# Reading a nanobody interface through its mutations

The target is a ubiquitin-like domain-containing protein from Bacillota.

Target sequence: MEKSTIIIRFIITKRGFEVDVDVPLDITANELVLALSSAYQLGIDQADIKKCYLQAENPIALLKGNRTLREFGLRNGSAVYYTNEC

Starting nanobody, numbered sequentially along the chain: EVQLVESGGRLVRTGGSLRLSCAASGSTSSISFYGWFRQAPGKEREVVALIFVRSRGTWHADFVKGRFTISRDNAKNTVYLQMNSLKPEDTAVYYCAALSIEESAFYWGQGTQVTVSS

In silico complex, binder last:
Amino acid sequence: MEKSTIIIRFIITKRGFEVDVDVPLDITANELVLALSSAYQLGIDQADIKKCYLQAENPIALLKGNRTLREFGLRNGSAVYYTNEC
Amino acid sequence: EVQLVESGGRLVRTGGSLRLSCAASGSTSSISFYGWFRQAPGKEREVVALIFVRSRGTWHADFVKGRFTISRDNAKNTVYLQMNSLKPEDTAVYYCAALSIEESAFYWGQGTQVTVSS
């Protein structure tokens, strides 16, 4: 059966904060950015949502746009860094 | 324009169940996800659960995991929050939200009060 969710390491370096988050693989990078910003109160009230992105490791990628996390190749243990670009 | 109208909040006893509804109307075709948020007096608004329109994936905050379930009826354009095993700590105003990435817009309902008595 195809995996539908993964556990990522969400990292906010400025706060010294790291948490494991269970996320759906078939959401887009833009959706993940905004969901995490909403969940952790990271400035979602900013006017320009379209400038938001995340940085990933395993694989190294800039997470933005309408491609899914599956299409980016994210997997259990991928690191995802908050960039303050919201 | 998207309008969100919540309903179903009321007083219930600890251990009880309640289902909240959020009727979405207007220009909903661009909505990326819907969510339930809550705000208790003196606390910041916090996310409870999200449902992603295209993938139909869901996410629930750890503090409600196993007790609350978000769902959506596409035909009625209505989002639900099934709340089981309610605790006094769940007392809050519950808000439905919709986010359109394309329009760079958050839409909020007016909220529905849930009160859980001991």
């Amino acid at each position: 059966m195809e995996k539908s969710t993964i556990i990522i390491r969400f990292i906010i370096t400025k706060r010294g904060f790291e948490v494991d988050v269970d996320v759906p693989l078939d959401i887009t990078a833009n959706e993940l950015v905004l969901a995490l910003s909403s969940a952790y109160q990271l400035g979602i009230d900013q006017a320009d949502i379209k400038k938001c992105y995340l940085q990933a490791e395993n694989p190294i990628a800039l997470l933005k746009g309408n491609r899914t996390l599956r299409e980016f190749g994210l997997r259990n243990g991928s690191a995802v860094y908050y960039t303050n670009e919201c | 324009e998207v309008q969100l109208v919540e309903s179903g909040g009321r007083l219930v006893r600890t251990g009880g169940s309640l289902r909240l509804s959020c009727a979405a109307s207007g220009s909903t075709s661009s909505i990326s996800f819907y969510g339930w948020f809550r705000q208790a007096p003196g606390k910041e608004r916090e996310v409870v659960a999200l449902i992603f329109v295209r993938s139909r994936g869901t996410w629930h905050a750890d503090f409600v995991k196993g007790r609350f379930t978000i769902s959506r009826d596409n035909a009625k354009n209505t989002v639900y929050l099934q709340m089981n095993s309610l605790k006094p700590e769940d007392t809050a105003v519950y808000y439905c939200a919709a986010l359109s990435i394309e329009e760079s817009a958050f839409y909020w309902g007016q909220g529905t009060q849930v009160t859980v008595s001991s």

All structures here are predicted, and every binding outcome is computed from them rather than measured.

## The CDR2 and CDR3 loops

What does W59H do, replacing a tryptophan in the binder's CDR2 with the smaller, more polar histidine?

Result: The mutant ranks lower than the starting design, which remains the reference, meaning the best design so far. Neither can be placed reliably on the target, so contacts cannot explain the difference.

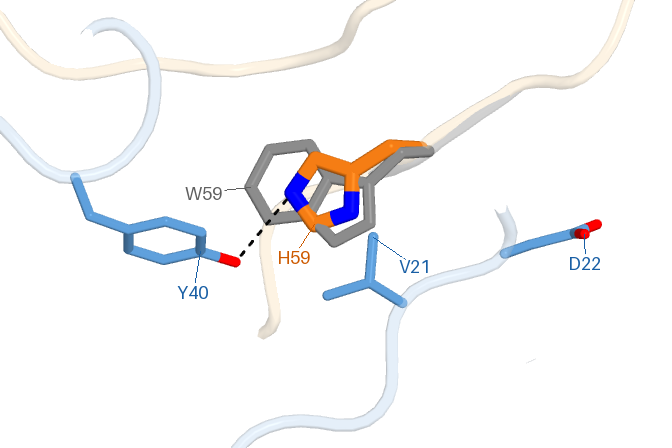
W59H near target V21, D22 and Y40, with the old binder overlaid on the new pose, the old side chain gray, the new one orange and target residues blue. In every panel, a dashed line is a polar contact in that particular model; the description keeps to bonds found in a majority of the models.

How does the binder respond to I101V, which shortens a CDR3 side chain by one carbon?

Result: The modelled interface improves, and this mutant becomes the reference. A previously uncertain arrangement gives way to a defined one, with binder V101 resting against N30 and E31 on a target helix. Valine keeps isoleucine's branched, nonpolar character and may simply fit more easily against the helix.

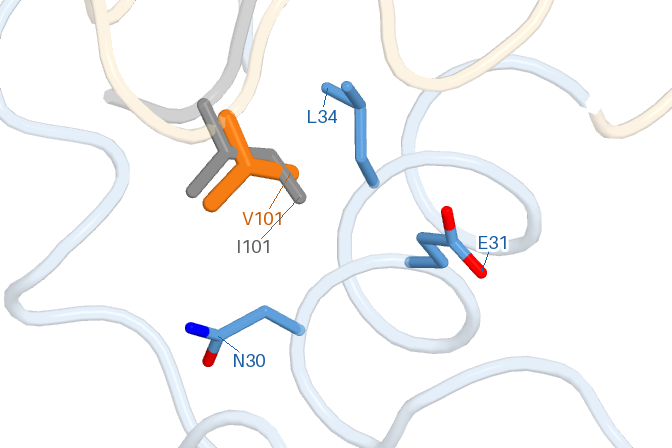
I101V with target N30, E31 and L34.

With V101 in place, what follows from S55P in the binder's CDR2?

Result: This mutant scores far below the reference. Binder S55 lies against D26 in a target loop, whereas the proline version has no dependable placement. Proline removes both the hydroxyl and the backbone NH and restricts the backbone's angles, any of which could unsettle this part of CDR2.

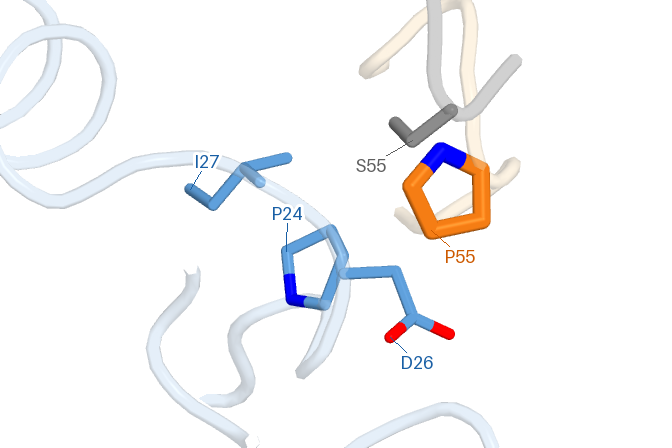
S55P with target P24, D26 and I27.

## Around the target helix and its neighboring loop

Suppose a serine in the binder's CDR1 becomes aspartate: how does S32D fare?

Result: It is predicted to bind much more weakly. In the reference, binder S32 touches target E31, and after the mutation the model no longer settles on a binding arrangement. Repulsion is a plausible cause, since aspartate would bring a negative charge next to that glutamate.

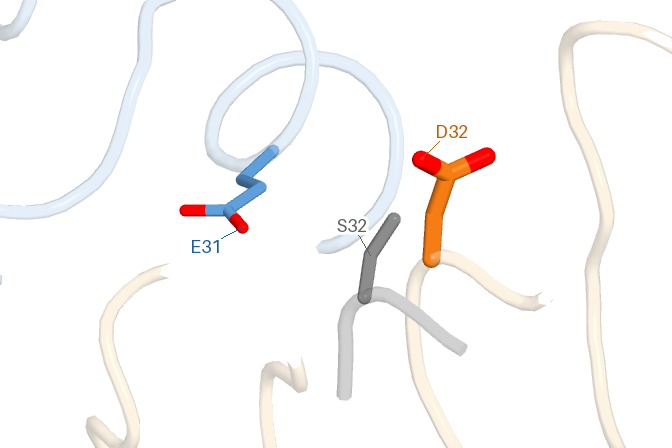
S32D beside target E31.

What about L99F, which trades an aliphatic side chain in the binder's CDR3 for an aromatic ring?

Result: The modelled interface deteriorates sharply. Binder L99 makes a hydrophobic contact with target L34, but with F99 the binder's position becomes uncertain. Both side chains are nonpolar, so the likely difficulty is shape: a broad, rigid ring may not fit where leucine does.

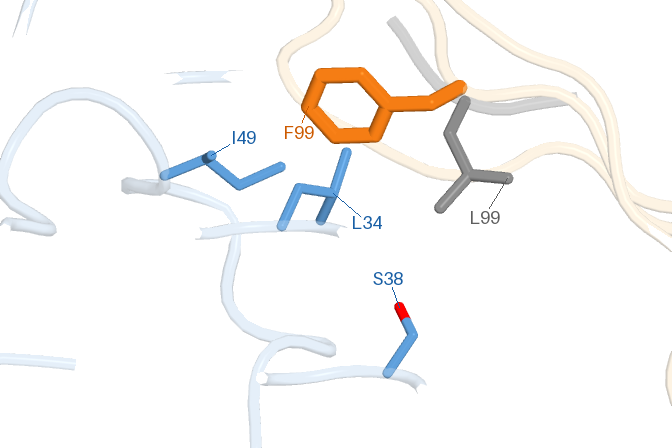
L99F overlaid on the reference pose, with target L34, S38 and I49.

How much does one added hydroxyl matter in F52Y, a mutation in the binder's CDR2?

Result: The mutant ranks far lower. Binder F52 sits among target P24, I27, E31 and A35, spanning strand, loop and helix, and the tyrosine version cannot be docked with confidence. Much of this patch is nonpolar, so the hydroxyl may crowd it or be buried without a suitable hydrogen-bond partner.

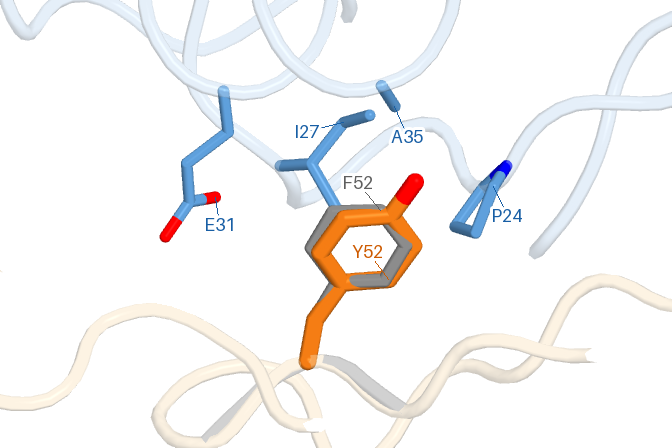
F52Y overlaid on the reference pose, with target P24, I27, E31 and A35.

Back at binder position 55 in CDR2, what does the large indole of S55W bring?

Result: This mutant is expected to be a far weaker binder. The serine's contact with target D26 gives way to an unresolved interface. Tryptophan and proline differ greatly, yet both fare badly here, which suggests that a small, polar residue with an unconstrained backbone suits this spot beside the target loop.

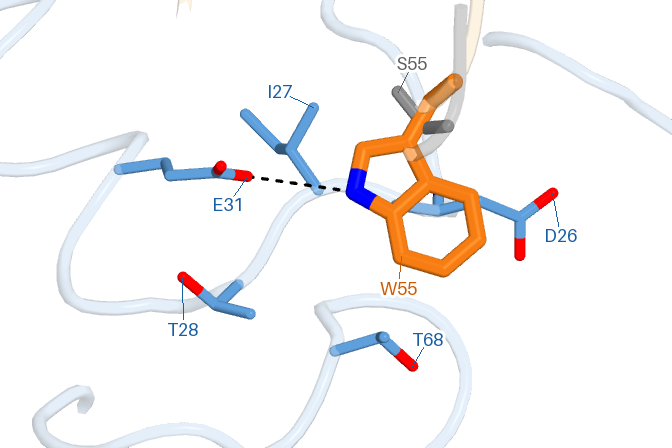
S55W with target D26, I27, T28, E31 and T68.

## The middle of CDR3

What happens when V101Q puts a longer, polar side chain into the binder's CDR3?

Result: The mutant scores below the reference. Binder V101 leans on target N30 and E31, and although glutamine could in principle hydrogen-bond to either, no trustworthy arrangement emerges. Valine outranks both isoleucine and glutamine, so compactness may matter more here than matching the neighbors' polarity.

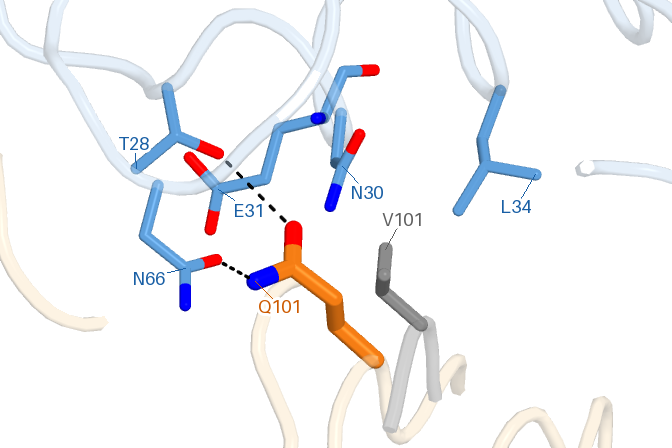
V101Q with target T28, N30, E31, L34 and N66.

Next door in the binder, E102D keeps the negative charge on a shorter side chain. Where does it rank?

Result: It ranks lower, leaving the I101V design as the reference. Binder E102 only grazes target K50, and the aspartate mutant's placement is unclear. Glutamate's longer reach toward the positive lysine may help, though so faint a contact is thin evidence.

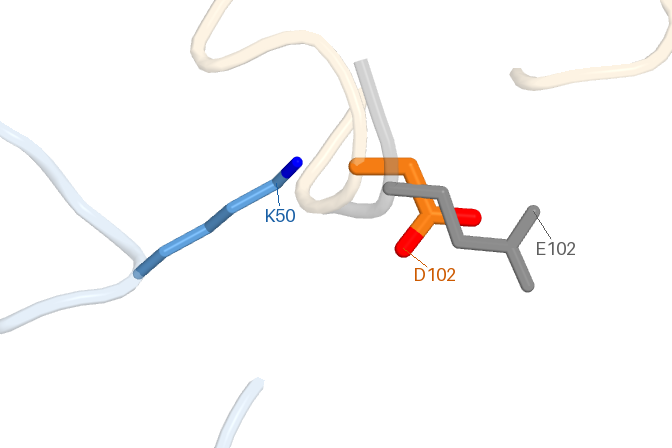
E102D beside target K50.

## CDR2 and CDR1 against the strand and helix

What is the effect of G57A, which adds a methyl group in the binder's CDR2?

Result: The mutant is predicted to bind much more tightly and becomes the reference, carrying both I101V and G57A. Where binder G57 hardly reaches target P24, A57 sits against it. Elsewhere, binder W59 gains a hydrogen bond to the backbone of target D22, while binder F52 gives up its contact with target P24.

The methyl group plausibly fills a small gap beside the proline ring, and alanine may also steady CDR2, being less flexible than glycine. The changes at neighboring residues suggest that the benefit extends beyond the new contact itself.

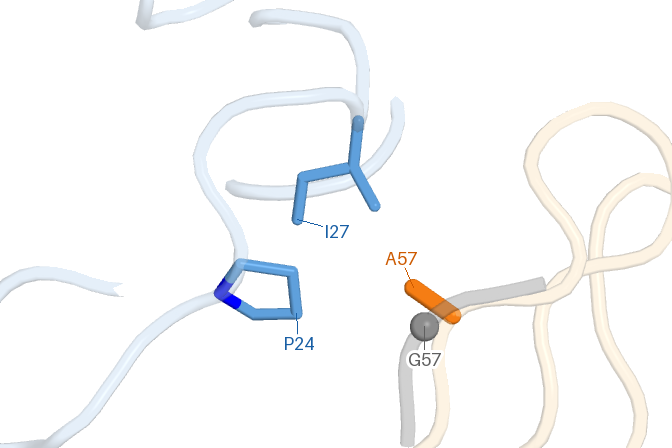
G57A with target P24 and I27.

On this new reference, how does F33Y fare, adding a hydroxyl to a ring in the binder's CDR1?

Result: It scores far below the reference. Binder F33 covers L34 and A35 on the target helix, whereas Y33 leaves the complex poorly defined. Neither target side chain can form a hydrogen bond, so, as at binder position 52, the hydroxyl may shed water and gain nothing in return.

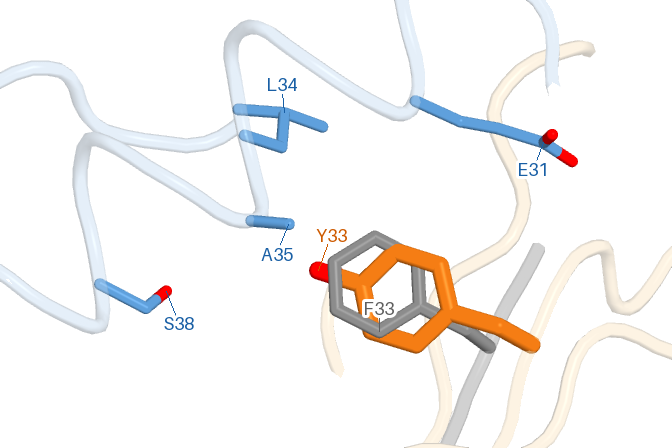
F33Y with target E31, L34, A35 and S38.

What if W59R replaces the binder's CDR2 tryptophan with positively charged arginine?

Result: A much weaker binder is expected. Binder W59 hydrogen-bonds to the backbone of target D22, and with arginine no reliable docking is found. Arginine can donate hydrogen bonds too, as can the histidine that ranks lower in the starting design. The size and rigidity of the indole may therefore be what positions a donor well against this strand.

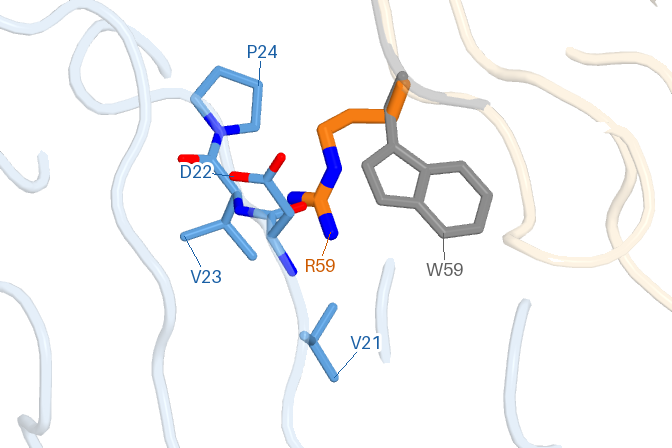
W59R overlaid on the reference pose, with target V21, D22, V23 and P24.

## The flanks of CDR3

How does L99F in CDR3 behave now that the binder also carries A57?

Result: Once again the mutant ranks far lower. Binder L99 still meets target L34 in the reference, and phenylalanine again leaves the binding arrangement in doubt. The same outcome in two backgrounds strengthens the inference that this site suits leucine's shape better than a ring.

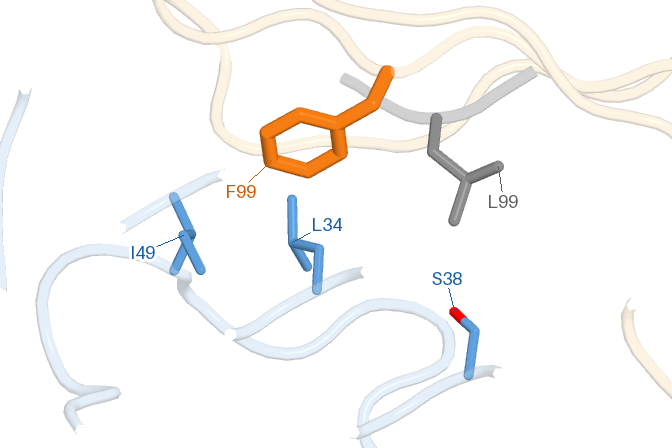
L99F with target L34, S38 and I49.

One residue along the binder, what does the extra methyl group of S100T do?

Result: The mutant is predicted to bind more weakly. Binder S100 just brushes target L34 and I49, while T100 keeps no consistent contact with the target. Such marginal contacts explain little, although threonine's branching could alter the shape of the loop.

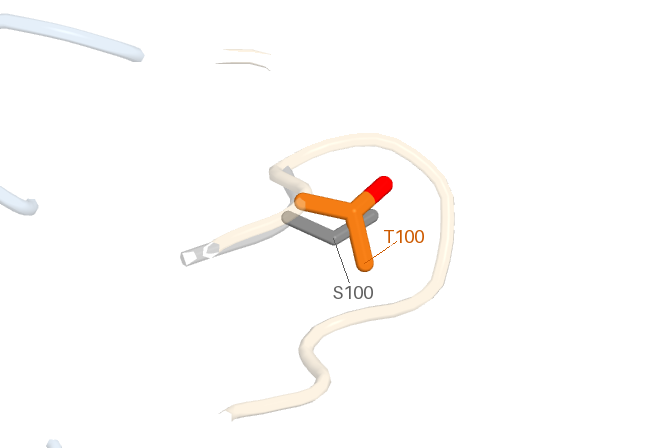
S100T, with no target residue near enough to be drawn.

How does a change from phenylalanine to tyrosine play out in the binder's CDR3, with F106Y?

Result: The mutant scores about level with the reference, and the mutation is not carried forward. Binder F106 contacts target I44, and Y106 keeps that contact while also reaching target L34 and S38. The hydroxyl appears to be tolerated here, but touching more of the target does not in itself improve the prediction.

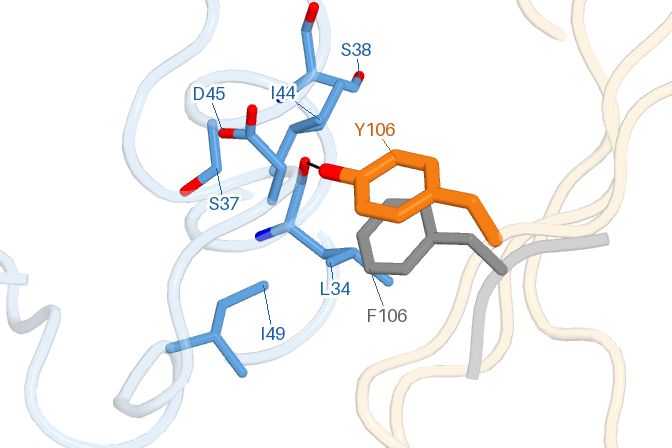
F106Y with target L34, S37, S38, I44, D45 and I49.

And what of F106E, which replaces the same binder ring with a negatively charged side chain?

Result: The mutant scores above the reference and takes its place. The ring's contact with target I44 disappears, and binder E106 lies close to target D45, a pairing of like charges that is normally unfavorable. Binder V101 gains a contact with target L34, while binder E44 loses its contact with target Q41, and binder L50 parts from target A35.

The local contacts do not explain the gain. One possibility is that removing the ring, which tyrosine retains, lets the binder shift and seat V101 more snugly against the helix.

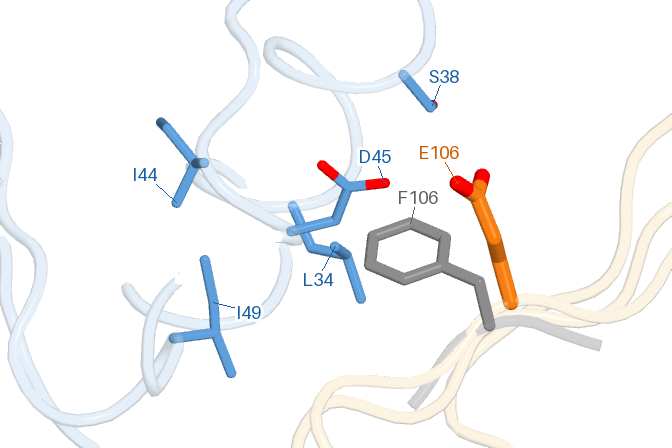
F106E with target L34, S38, I44, D45 and I49.

## The interface as a whole

The highest-ranked design in the series combines G57A, I101V and F106E. It ranks far higher than the start, and its interface is predicted with moderate confidence.

Its sequence: EVQLVESGGRLVRTGGSLRLSCAASGSTSSISFYGWFRQAPGKEREVVALIFVRSRATWHADFVKGRFTISRDNAKNTVYLQMNSLKPEDTAVYYCAALSVEESAEYWGQGTQVTVSS

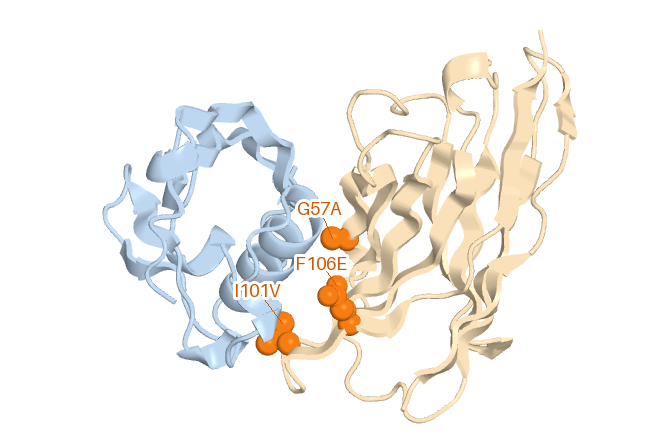
The whole complex, with the target pale blue, the binder pale orange and the side chains changed by G57A, I101V and F106E as orange spheres.

The predictions favor closely fitted nonpolar side chains along the target helix. Binder F33 covers target L34 and A35, binder F52 meets target I27 and E31, and binder L99 rests on target L34. The binder's compact V101 touches target N30, E31, L34 and I49. Toward the target's strand and adjoining loop, the preferred binder residues are alanine at 57 against target P24, a small serine at 55 beside target D26, and tryptophan at 59, hydrogen-bonded to the backbone of target D22.

Other contacts surround this core. In CDR3, the backbone of binder E102 hydrogen-bonds to target K50, and binder S104 to the backbone of target I49. In the framework, binder K65 forms a salt bridge with target D22, the backbone of binder R45 hydrogen-bonds to target Q41, and binder F37 and V47 lie against target S38 and A39, respectively. The importance of binder S104 and these framework residues is untested. At binder position 106, glutamate is favored over either aromatic residue tried, for reasons that remain uncertain.

On the binder, the predictions disfavor hydroxyls on the rings at 33 and 52, phenylalanine at 99, longer side chains at 101, proline or tryptophan at 55, and histidine or arginine at 59. They also count against aspartate at 32, beside target E31, and even the conservative S100T and E102D. Overall, they favor a binder that keeps its hydrophobic contacts intact and matches side-chain size closely to the space this target offers.